The lipocalin-like domain-containing protein from Flavobacteriaceae presents a mixed chemical problem: its β-strands and adjoining loops intersperse aromatic and aliphatic side chains with charged ones, so a binder must cover nonpolar surface while accommodating the charges beside it. The starting design was an 82-residue helical minibinder. All structures and binding effects described here were computed, not measured.

Target: MKKLILFLIVGVLFSCSNSNEDVLQTGNIINPKFDVNKMIGAWVNQTVKVNGQVFDYEHREHCGIDVFAFYNREGNPYEYHENVYTDDNCASHGITLEWKVKENMLIFFFGENLVLTYEVISIDDTYFTVLTSDDYDNDGTIDTIEITAKREDPYGWFD

Starting binder: QPFSFKEYLFLKKMQHIILSAFQSGNYEEFMEELQILKSIVSSGDDEERRLFDALYEAVERGDKEEAYSLLDQLIRDYRSRR

The predicted pose of the binder on its target:
């Protein structure tokens, strides 16, 4: 038996018996509890709240603004893309993932493997707020992390 | 320079991407993504080099559990230096 690393394989375990046609539809958008059409577009992180403490998302503004985007179009079906400035030399790095929505959960995959899950708290024409959990401060306790982004397309990805 | 939330979030995604490529047997992509992580987290000290060497050896053996542990250690050490 191989040990998997391991909270990461959600989609593979969708059903324990998928050998017949009883399996319900699986797709990228299942019973959405928020307006997925409003999610499409480009976004810029503004604030983060960790265990009730709020702080600004620190863009390296000398280099550029970190941007992430959700696509669902021919050529980019169910695609998430981000570009992040990661060092003082203004190197930037892109990440491309597949997104799925199930109810109020926004789920990211690389290939067939789970990368990250958000709970969608709210979304409107201007703001997008999500919740996730992790040991952010490395103290052995799971932290509650709330991220608020503003709709903004500074590089014209949707022009 | 203090460790930021943006670095935490980006590196967490990169960790999962690297391990996904390793788990799927896509070693070309694994090595490419690992080099990106290394360019971000590297300090060049002897302990870091030992950890990267051990990581490459674990990958060569197919030891997925140890590869995850070592990659997680490299990220935690980077966070501690910031």
């Amino acid at each position: 038996m191989k040990k998997l690393i391991l909270f990461l394989i959600v989609g593979v375990l969708f059903s324990c018996s998928n050998s017949n046609e009883d399996v319900l539809q699986t797709g990228n958008i299942i019973n959405p509890k928020f307006d997925v059409n409003k999610m499409i577009g480009a976004w810029v992180n503004q604030t983060v709240k960790v265990n009730g403490q709020v702080f600004d998302y620190e863009h390296r503004e000398h280099c550029g603004i970190d941007v992430f985007a959700f696509y669902n179009r021919e050529g980019n079906p169910y695609e998430y893309h981000e570009n992040v400035y990661t060092d003082d030399n203004c190197a930037s790095h892109g990440i491309t993932l597949e997104w799925k929505v199930k109810e109020n959960m926004l789920i990211f995959f690389f290939g067939e493997n789970l990368v990250l899950t958000y709970e969608v708290i709210s979304i409107d024409d201007t703001y997008f707020t999500v919740l996730t959990s992790d040991d952010y401060d490395n103290d052995g306790t799971i932290d509650t992390i709330e991220i608020t982004a503003k709709r903004e397309d500074p590089y014209g990805w949707f022009d | 320079q203090p460790f930021s939330f943006k670095e935490y979030l980006f590196l967490k995604k990169m960790q999962h991407i690297i391990l996904s490529a390793f788990q799927s047997g896509n070693y070309e992509e694994f090595m490419e993504e690992l080099q990106i992580l290394k360019s971000i987290v590297s300090s060049g000290d002897d302990e870091e080099r030992r950890l990267f060497d051990a990581l490459y050896e674990a990958v060569e053996r197919g030891d997925k559990e140890e590869a995850y542990s070592l990659l997680d250690q490299l990220i935690r050490d980077y966070r501690s230096r910031r």

Each step placed one or more replacements in the binder and was compared with the incumbent, the best design up to that point.

In step 1, Lys13Asn replaced a first-helix lysine that formed a salt bridge with target Glu82 and a hydrogen bond with target Tyr80. It likely made the design a far looser binder than the incumbent. Asn13 only grazed target Glu82 and Leu116, suggesting that a short, neutral amide could not reproduce the lysine's fit.

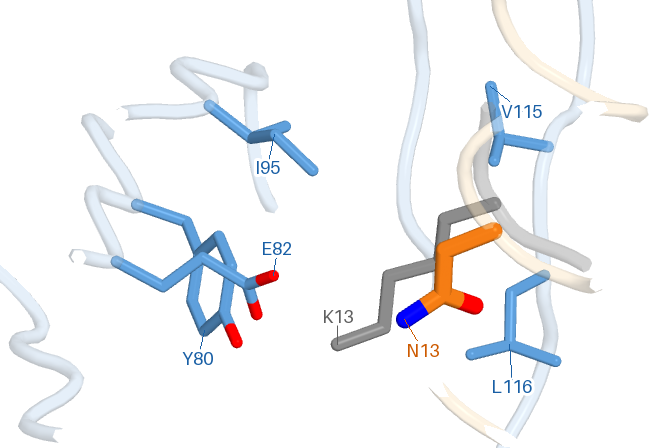
Lys13Asn near target Tyr80, Glu82 and Leu116, with the old side chain gray, the new one orange and target residues blue. Here and below, any dashes link polar atoms that lie close in one sampled model; the text follows the consensus of the predictions, so the two can differ.

Step 2, Asn26Met, altered a loop residue with no persistent target contact. When it was introduced, predicted binding improved, and the variant became the incumbent. Met26 packed against target Phe110, its flexible nonpolar chain probably covering aromatic surface that asparagine had left unused.

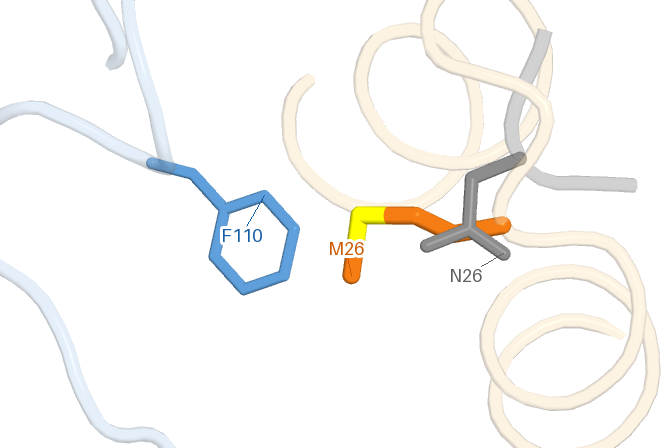
Asn26Met beside target Phe110.

Step 3 was Phe5Asp + Lys6Tyr + Phe10Trp + Arg79Tyr. Phe5 had lain among target Val48, Phe55, Tyr57, Tyr136, Ile145 and Ile147, and Phe10 against Val84, Thr86, His93 and Ile95; Lys6 had paired with target Asp66, and Arg79 with the backbone of target Asp135 and Tyr136. The variant's predicted affinity decreased sharply. The pose shifted, Asp5 touched only target Val50, and Tyr6 moved against target Val48 and Ile147, while Trp10 kept its partners. Losing the Phe5 ring was plausibly costly, although its effect was not isolated.

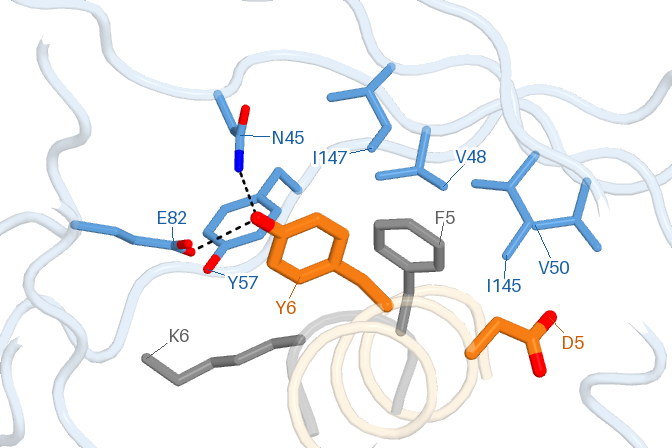
Lys6Tyr and Phe5Asp near target Val48, Val50, Tyr57 and Ile147.

In step 4, Lys12Gln changed a lysine that formed a salt bridge with target Asp134. In silico, affinity declined relative to the incumbent. Gln12 still hydrogen-bonded to that aspartate, which implied that the positive charge itself mattered.

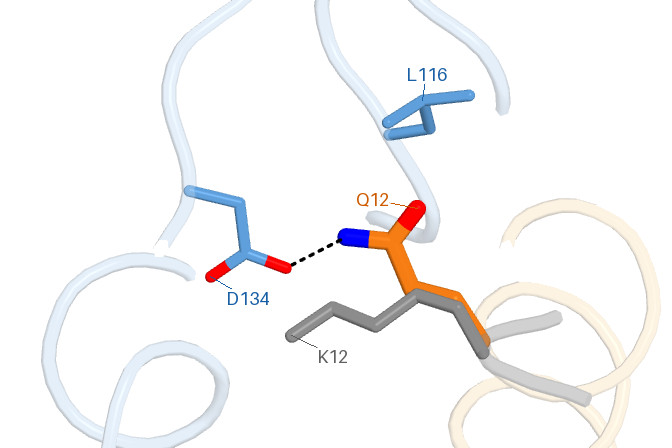
Lys12Gln near target Leu116 and Asp134.

Step 5 combined Phe3Leu + Tyr8Leu + His16Leu + Glu29Ala. The Phe3 backbone had bonded to target Tyr136; Tyr8 had hydrogen-bonded to target Asp134 and packed against Tyr136 and Ile145; His16 and Glu29 had touched target Val115 and Phe110, respectively. The complex was predicted to be much weaker. Leu3 and Ala29 lost steady contact, Leu16 stayed on target Val115, and Leu8 retained only target Tyr136. The missing tyrosine ring and hydroxyl may have contributed.

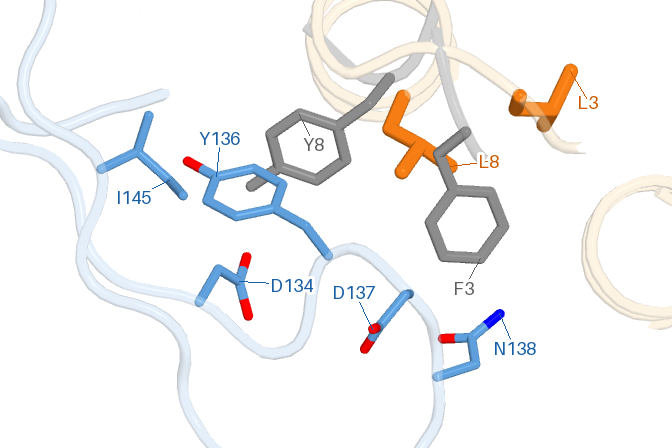
Tyr8Leu and Phe3Leu near target Asp134, Tyr136 and Ile145.

Step 6, Lys6Arg + Tyr8Leu + Glu33Gln + Arg79Leu, revisited the partners of target Asp66, Asp134 and the Asp135–Tyr136 backbone, and altered Glu33, which hydrogen-bonded to target His93. As a result, computed affinity decreased. In a shifted pose, Arg6 lay against the like-charged target Arg60 without bridging to Asp66, Leu8 again lacked its hydrogen bond, and Gln33 and Leu79 disengaged. The cost was possibly shared among these polar losses.

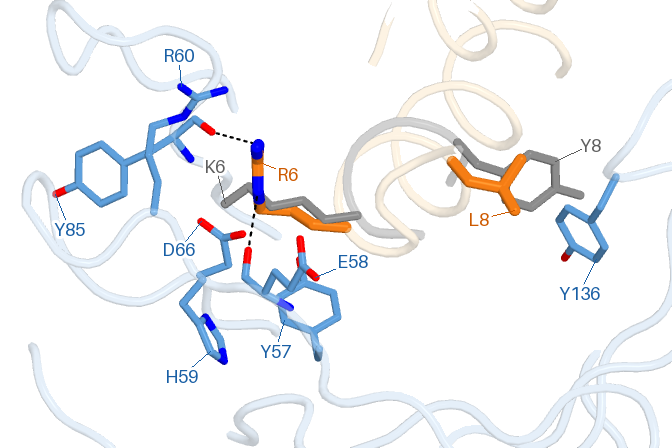
Lys6Arg and Tyr8Leu near target Arg60, Asp66 and Tyr136.

In step 7, Arg79Asn alone replaced the fourth-helix arginine that bonded to the backbone of target Asp135 and Tyr136. It likely gave a looser binder than the incumbent. Asn79 merely brushed target Asn138, presumably lacking the guanidinium group's reach to those backbone carbonyls.

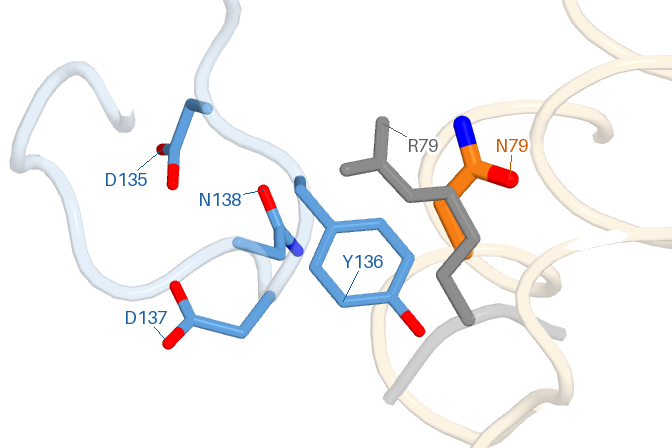
Arg79Asn beside target Asp135, Tyr136 and Asn138.

Step 8, Lys6Leu, changed the lysine that engaged target Asp66, Tyr57 and the Tyr85 backbone while sitting near Arg60. With this replacement, modelled binding declined. Leu6 kept only its packing on target Tyr57. The lost salt bridge and hydrogen bond apparently outweighed any relief from repulsion by target Arg60.

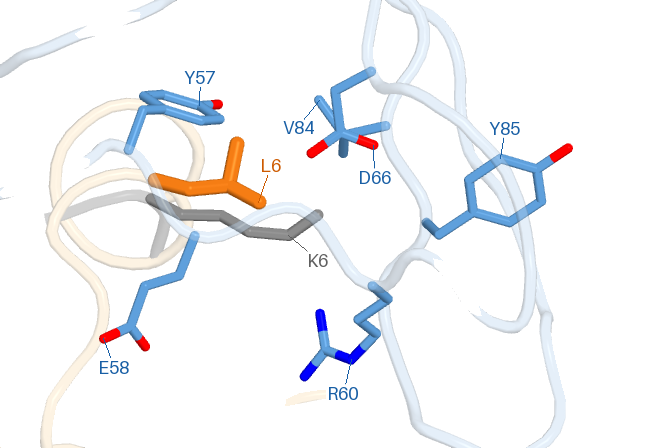
Lys6Leu among target Tyr57, Arg60, Asp66 and Tyr85.

Step 9 was Phe3Gln + Lys6Asp + His16Ile + Ser20Glu. The original residues had contacted, respectively, target Tyr136, Asp66, Val115, and Phe110 with Asn113. The variant's expected affinity fell steeply. Gln3 and Ile16 preserved their contacts, but Glu20 lost a hydrogen bond to the target Phe110 backbone, and Asp6 placed a negative charge beside target Asp66. That switch from attraction to repulsion was a plausible, though unisolated, cause.

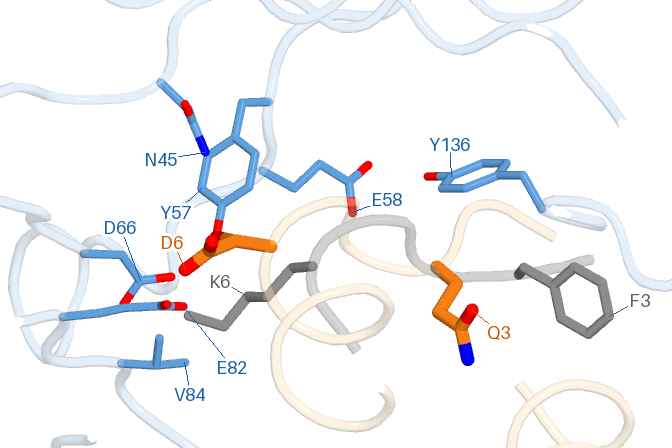
Lys6Asp and Phe3Gln near target Tyr57, Asp66 and Tyr136.

In step 10, Glu33Tyr replaced the second-helix glutamate that hydrogen-bonded to target His93. In silico, affinity improved over the incumbent, and the replacement was carried forward. Tyr33 joined Met26 against target Phe110, suggesting that aromatic packing there was worth more than the surrendered hydrogen bond.

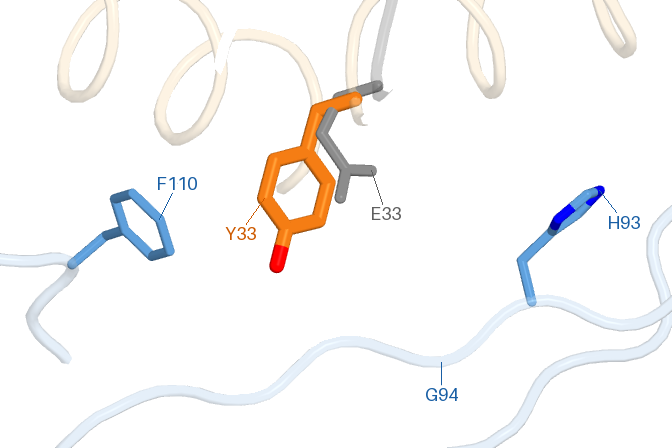
Glu33Tyr near target His93 and Phe110.

Step 11 introduced Phe5Leu + Lys13Tyr + Tyr33Phe + Ser39Phe. Phe5 had occupied the patch around target Phe55, Lys13 had paired with target Glu82, Tyr33 had covered target Phe110, and Ser39 had skimmed target His93. The predicted complex was far weaker. No reliable pose emerged, so the contacts offered no explanation.

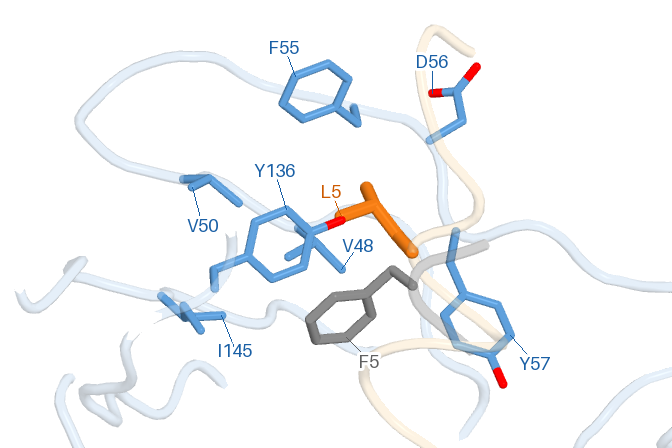
Phe5Leu near target Val48, Phe55, Tyr57 and Tyr136.

Step 12, Ser4Ile, altered a loop residue that only lightly touched target Glu58 and Tyr136. As a result, predicted affinity decreased. Ile4 packed against target Val48 and Val50, but binder Phe5 lost target Tyr57, Ile145 and Ile147. The added bulk seemed to have unseated its aromatic neighbor.

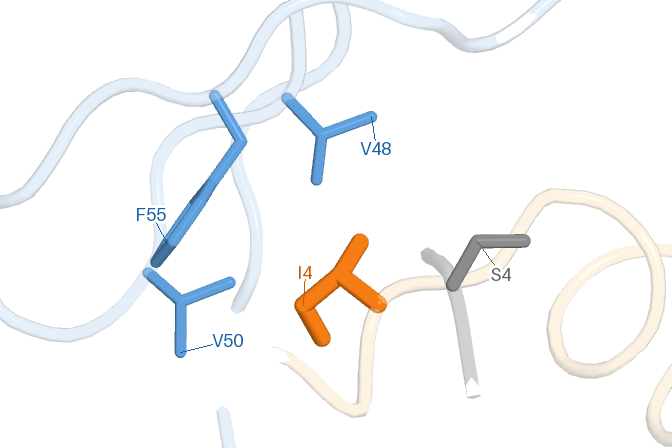
Ser4Ile near target Val48, Val50 and Phe55, with the old binder laid onto the new pose.

In step 13, Glu7Asp shortened an acidic residue that had only marginal contact with target Thr86. It likely left the binder neither tighter nor looser, and the incumbent stood. Asp7 formed a salt bridge with target Arg60. Glutamate had done so in several earlier models, so the two acids may have been nearly interchangeable.

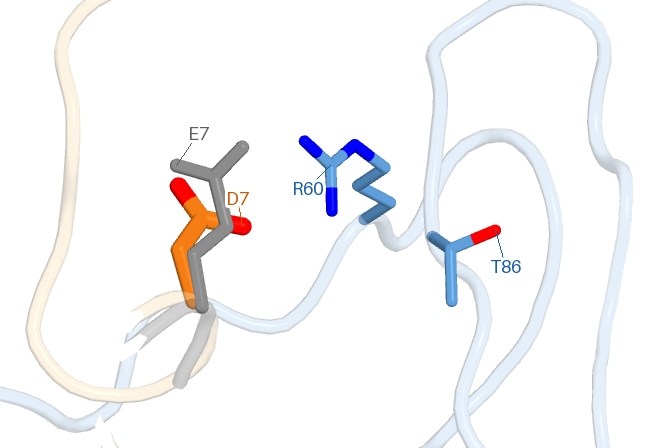
Glu7Asp near target Arg60 and Thr86.

Step 14 was Tyr8Trp + Ser20Ala + Gln35Arg + Arg79Ser. Tyr8 had hydrogen-bonded to target Asp134, Ser20 to target Phe110 and Asn113, and Arg79 to target Tyr136; Gln35 had no steady partner. When these were introduced, computed binding declined. Trp8 and Ala20 kept their packing without the hydrogen bonds, Arg35 stayed unengaged, and Ser79 bonded through its backbone to target Asn138 instead. Packing alone apparently did not compensate for the polar losses.

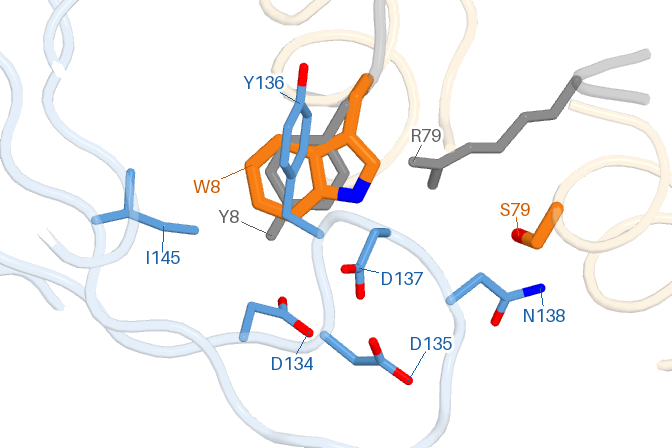
Tyr8Trp and Arg79Ser near target Asp134, Tyr136 and Asn138.

In step 15, Lys13Arg exchanged the lysine that paired with target Glu82 and packed against Val115 and Leu116. The variant's predicted affinity decreased greatly. Arg13 retained the salt bridge and hydrogen-bonded to target Tyr80 and Tyr118, so the contacts did not explain the loss. Together with step 1, this suggested that lysine's shape mattered as well as its charge.

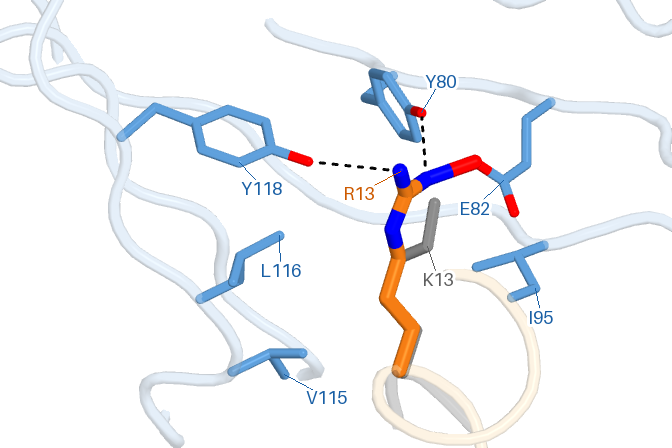
Lys13Arg among target Tyr80, Glu82, Leu116 and Tyr118.

Step 16 combined Glu7Asp + His16Leu + Ile17Thr + Glu65Gln. Glu7 had grazed target Thr86, His16 had rested on target Val115, and Ile17 on target Ile95, Leu97, Phe110 and Val115; Glu65 had no lasting contact. In silico, affinity improved over the incumbent, and all four replacements were retained. Asp7 paired with target Arg60, Leu16 stayed on Val115, and Thr17 kept Leu97 and Phe110, while binder Leu9 and Phe10 gained target Ile147 and Glu82, respectively. The first helix may have settled differently, but no single replacement could be credited, and Glu7Asp alone had been neutral.

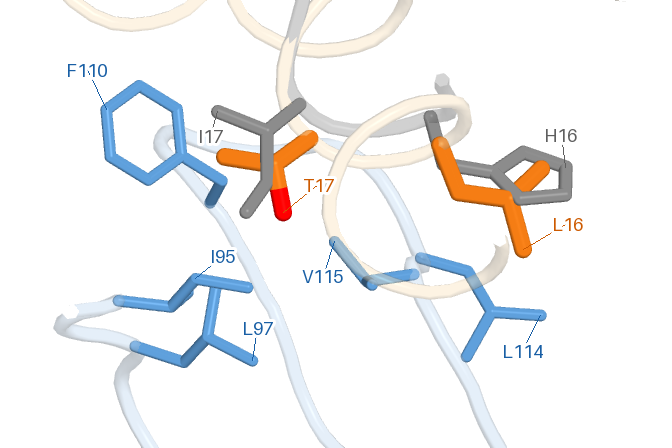
Ile17Thr and His16Leu near target Ile95, Leu97, Phe110 and Val115.

In step 17, Phe10Lys replaced the ring lying on target Glu82, Val84, Thr86, His93 and Ile95. The modelled complex became much weaker. Lys10 kept much of the packing, formed a salt bridge with target Glu82 and bonded to the His93 backbone. These gains probably could not repay the loss of a broad ring and the partial burial of a charge.

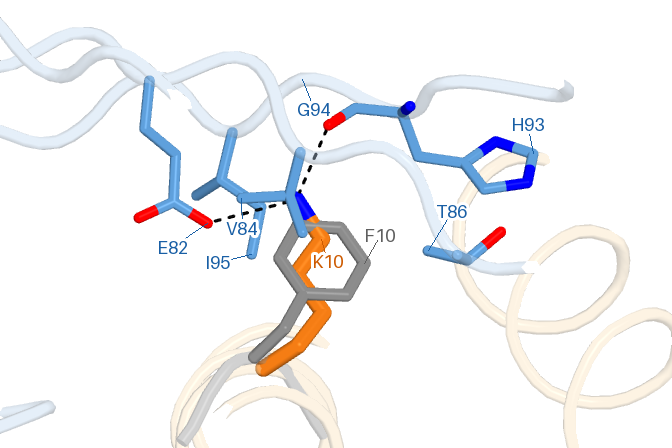
Phe10Lys among target Glu82, Val84, His93 and Ile95.

The best design overall was that of step 16, carrying Glu7Asp + His16Leu + Ile17Thr + Asn26Met + Glu33Tyr + Glu65Gln. It was predicted to bind far better than the starting design, with a confidently modelled interface.

Final binder: QPFSFKDYLFLKKMQLTILSAFQSGMYEEFMEYLQILKSIVSSGDDEERRLFDALYEAVERGDKQEAYSLLDQLIRDYRSRR

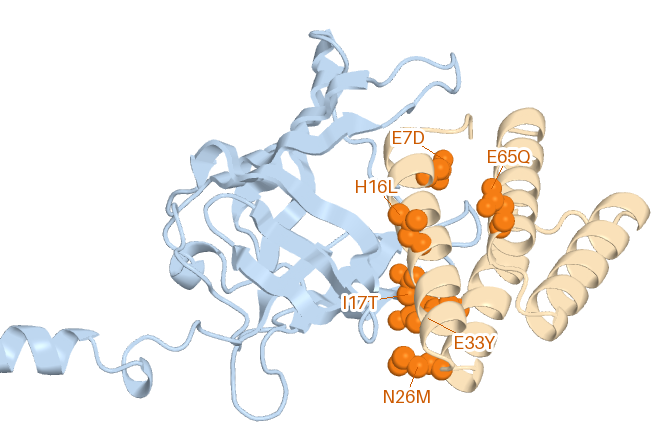
The whole final complex, with the target pale blue, the binder pale orange and side chains differing from the start as orange spheres.

The predictions favored an interface carried by the binder's first helix, with aromatic rings at position 5, on the patch around target Phe55, and position 10, on target Val84 and Ile95. They favored lysines at 6, 12 and 13, facing target Asp66, Asp134 and Glu82, and an arginine at 79 reaching the target Tyr136 backbone. Tyrosine at 8 appeared preferable, although it was never replaced alone. The individually supported gains came from adding methionine at 26 and tyrosine at 33 around target Phe110. Either acid served at 7, and Leu16 with Thr17 was favored only as part of a combination. The predictions argued against neutralizing or reversing the interfacial lysines, substituting arginine at 13, placing a charge at 10, or crowding Phe5 with a bulky residue at 4.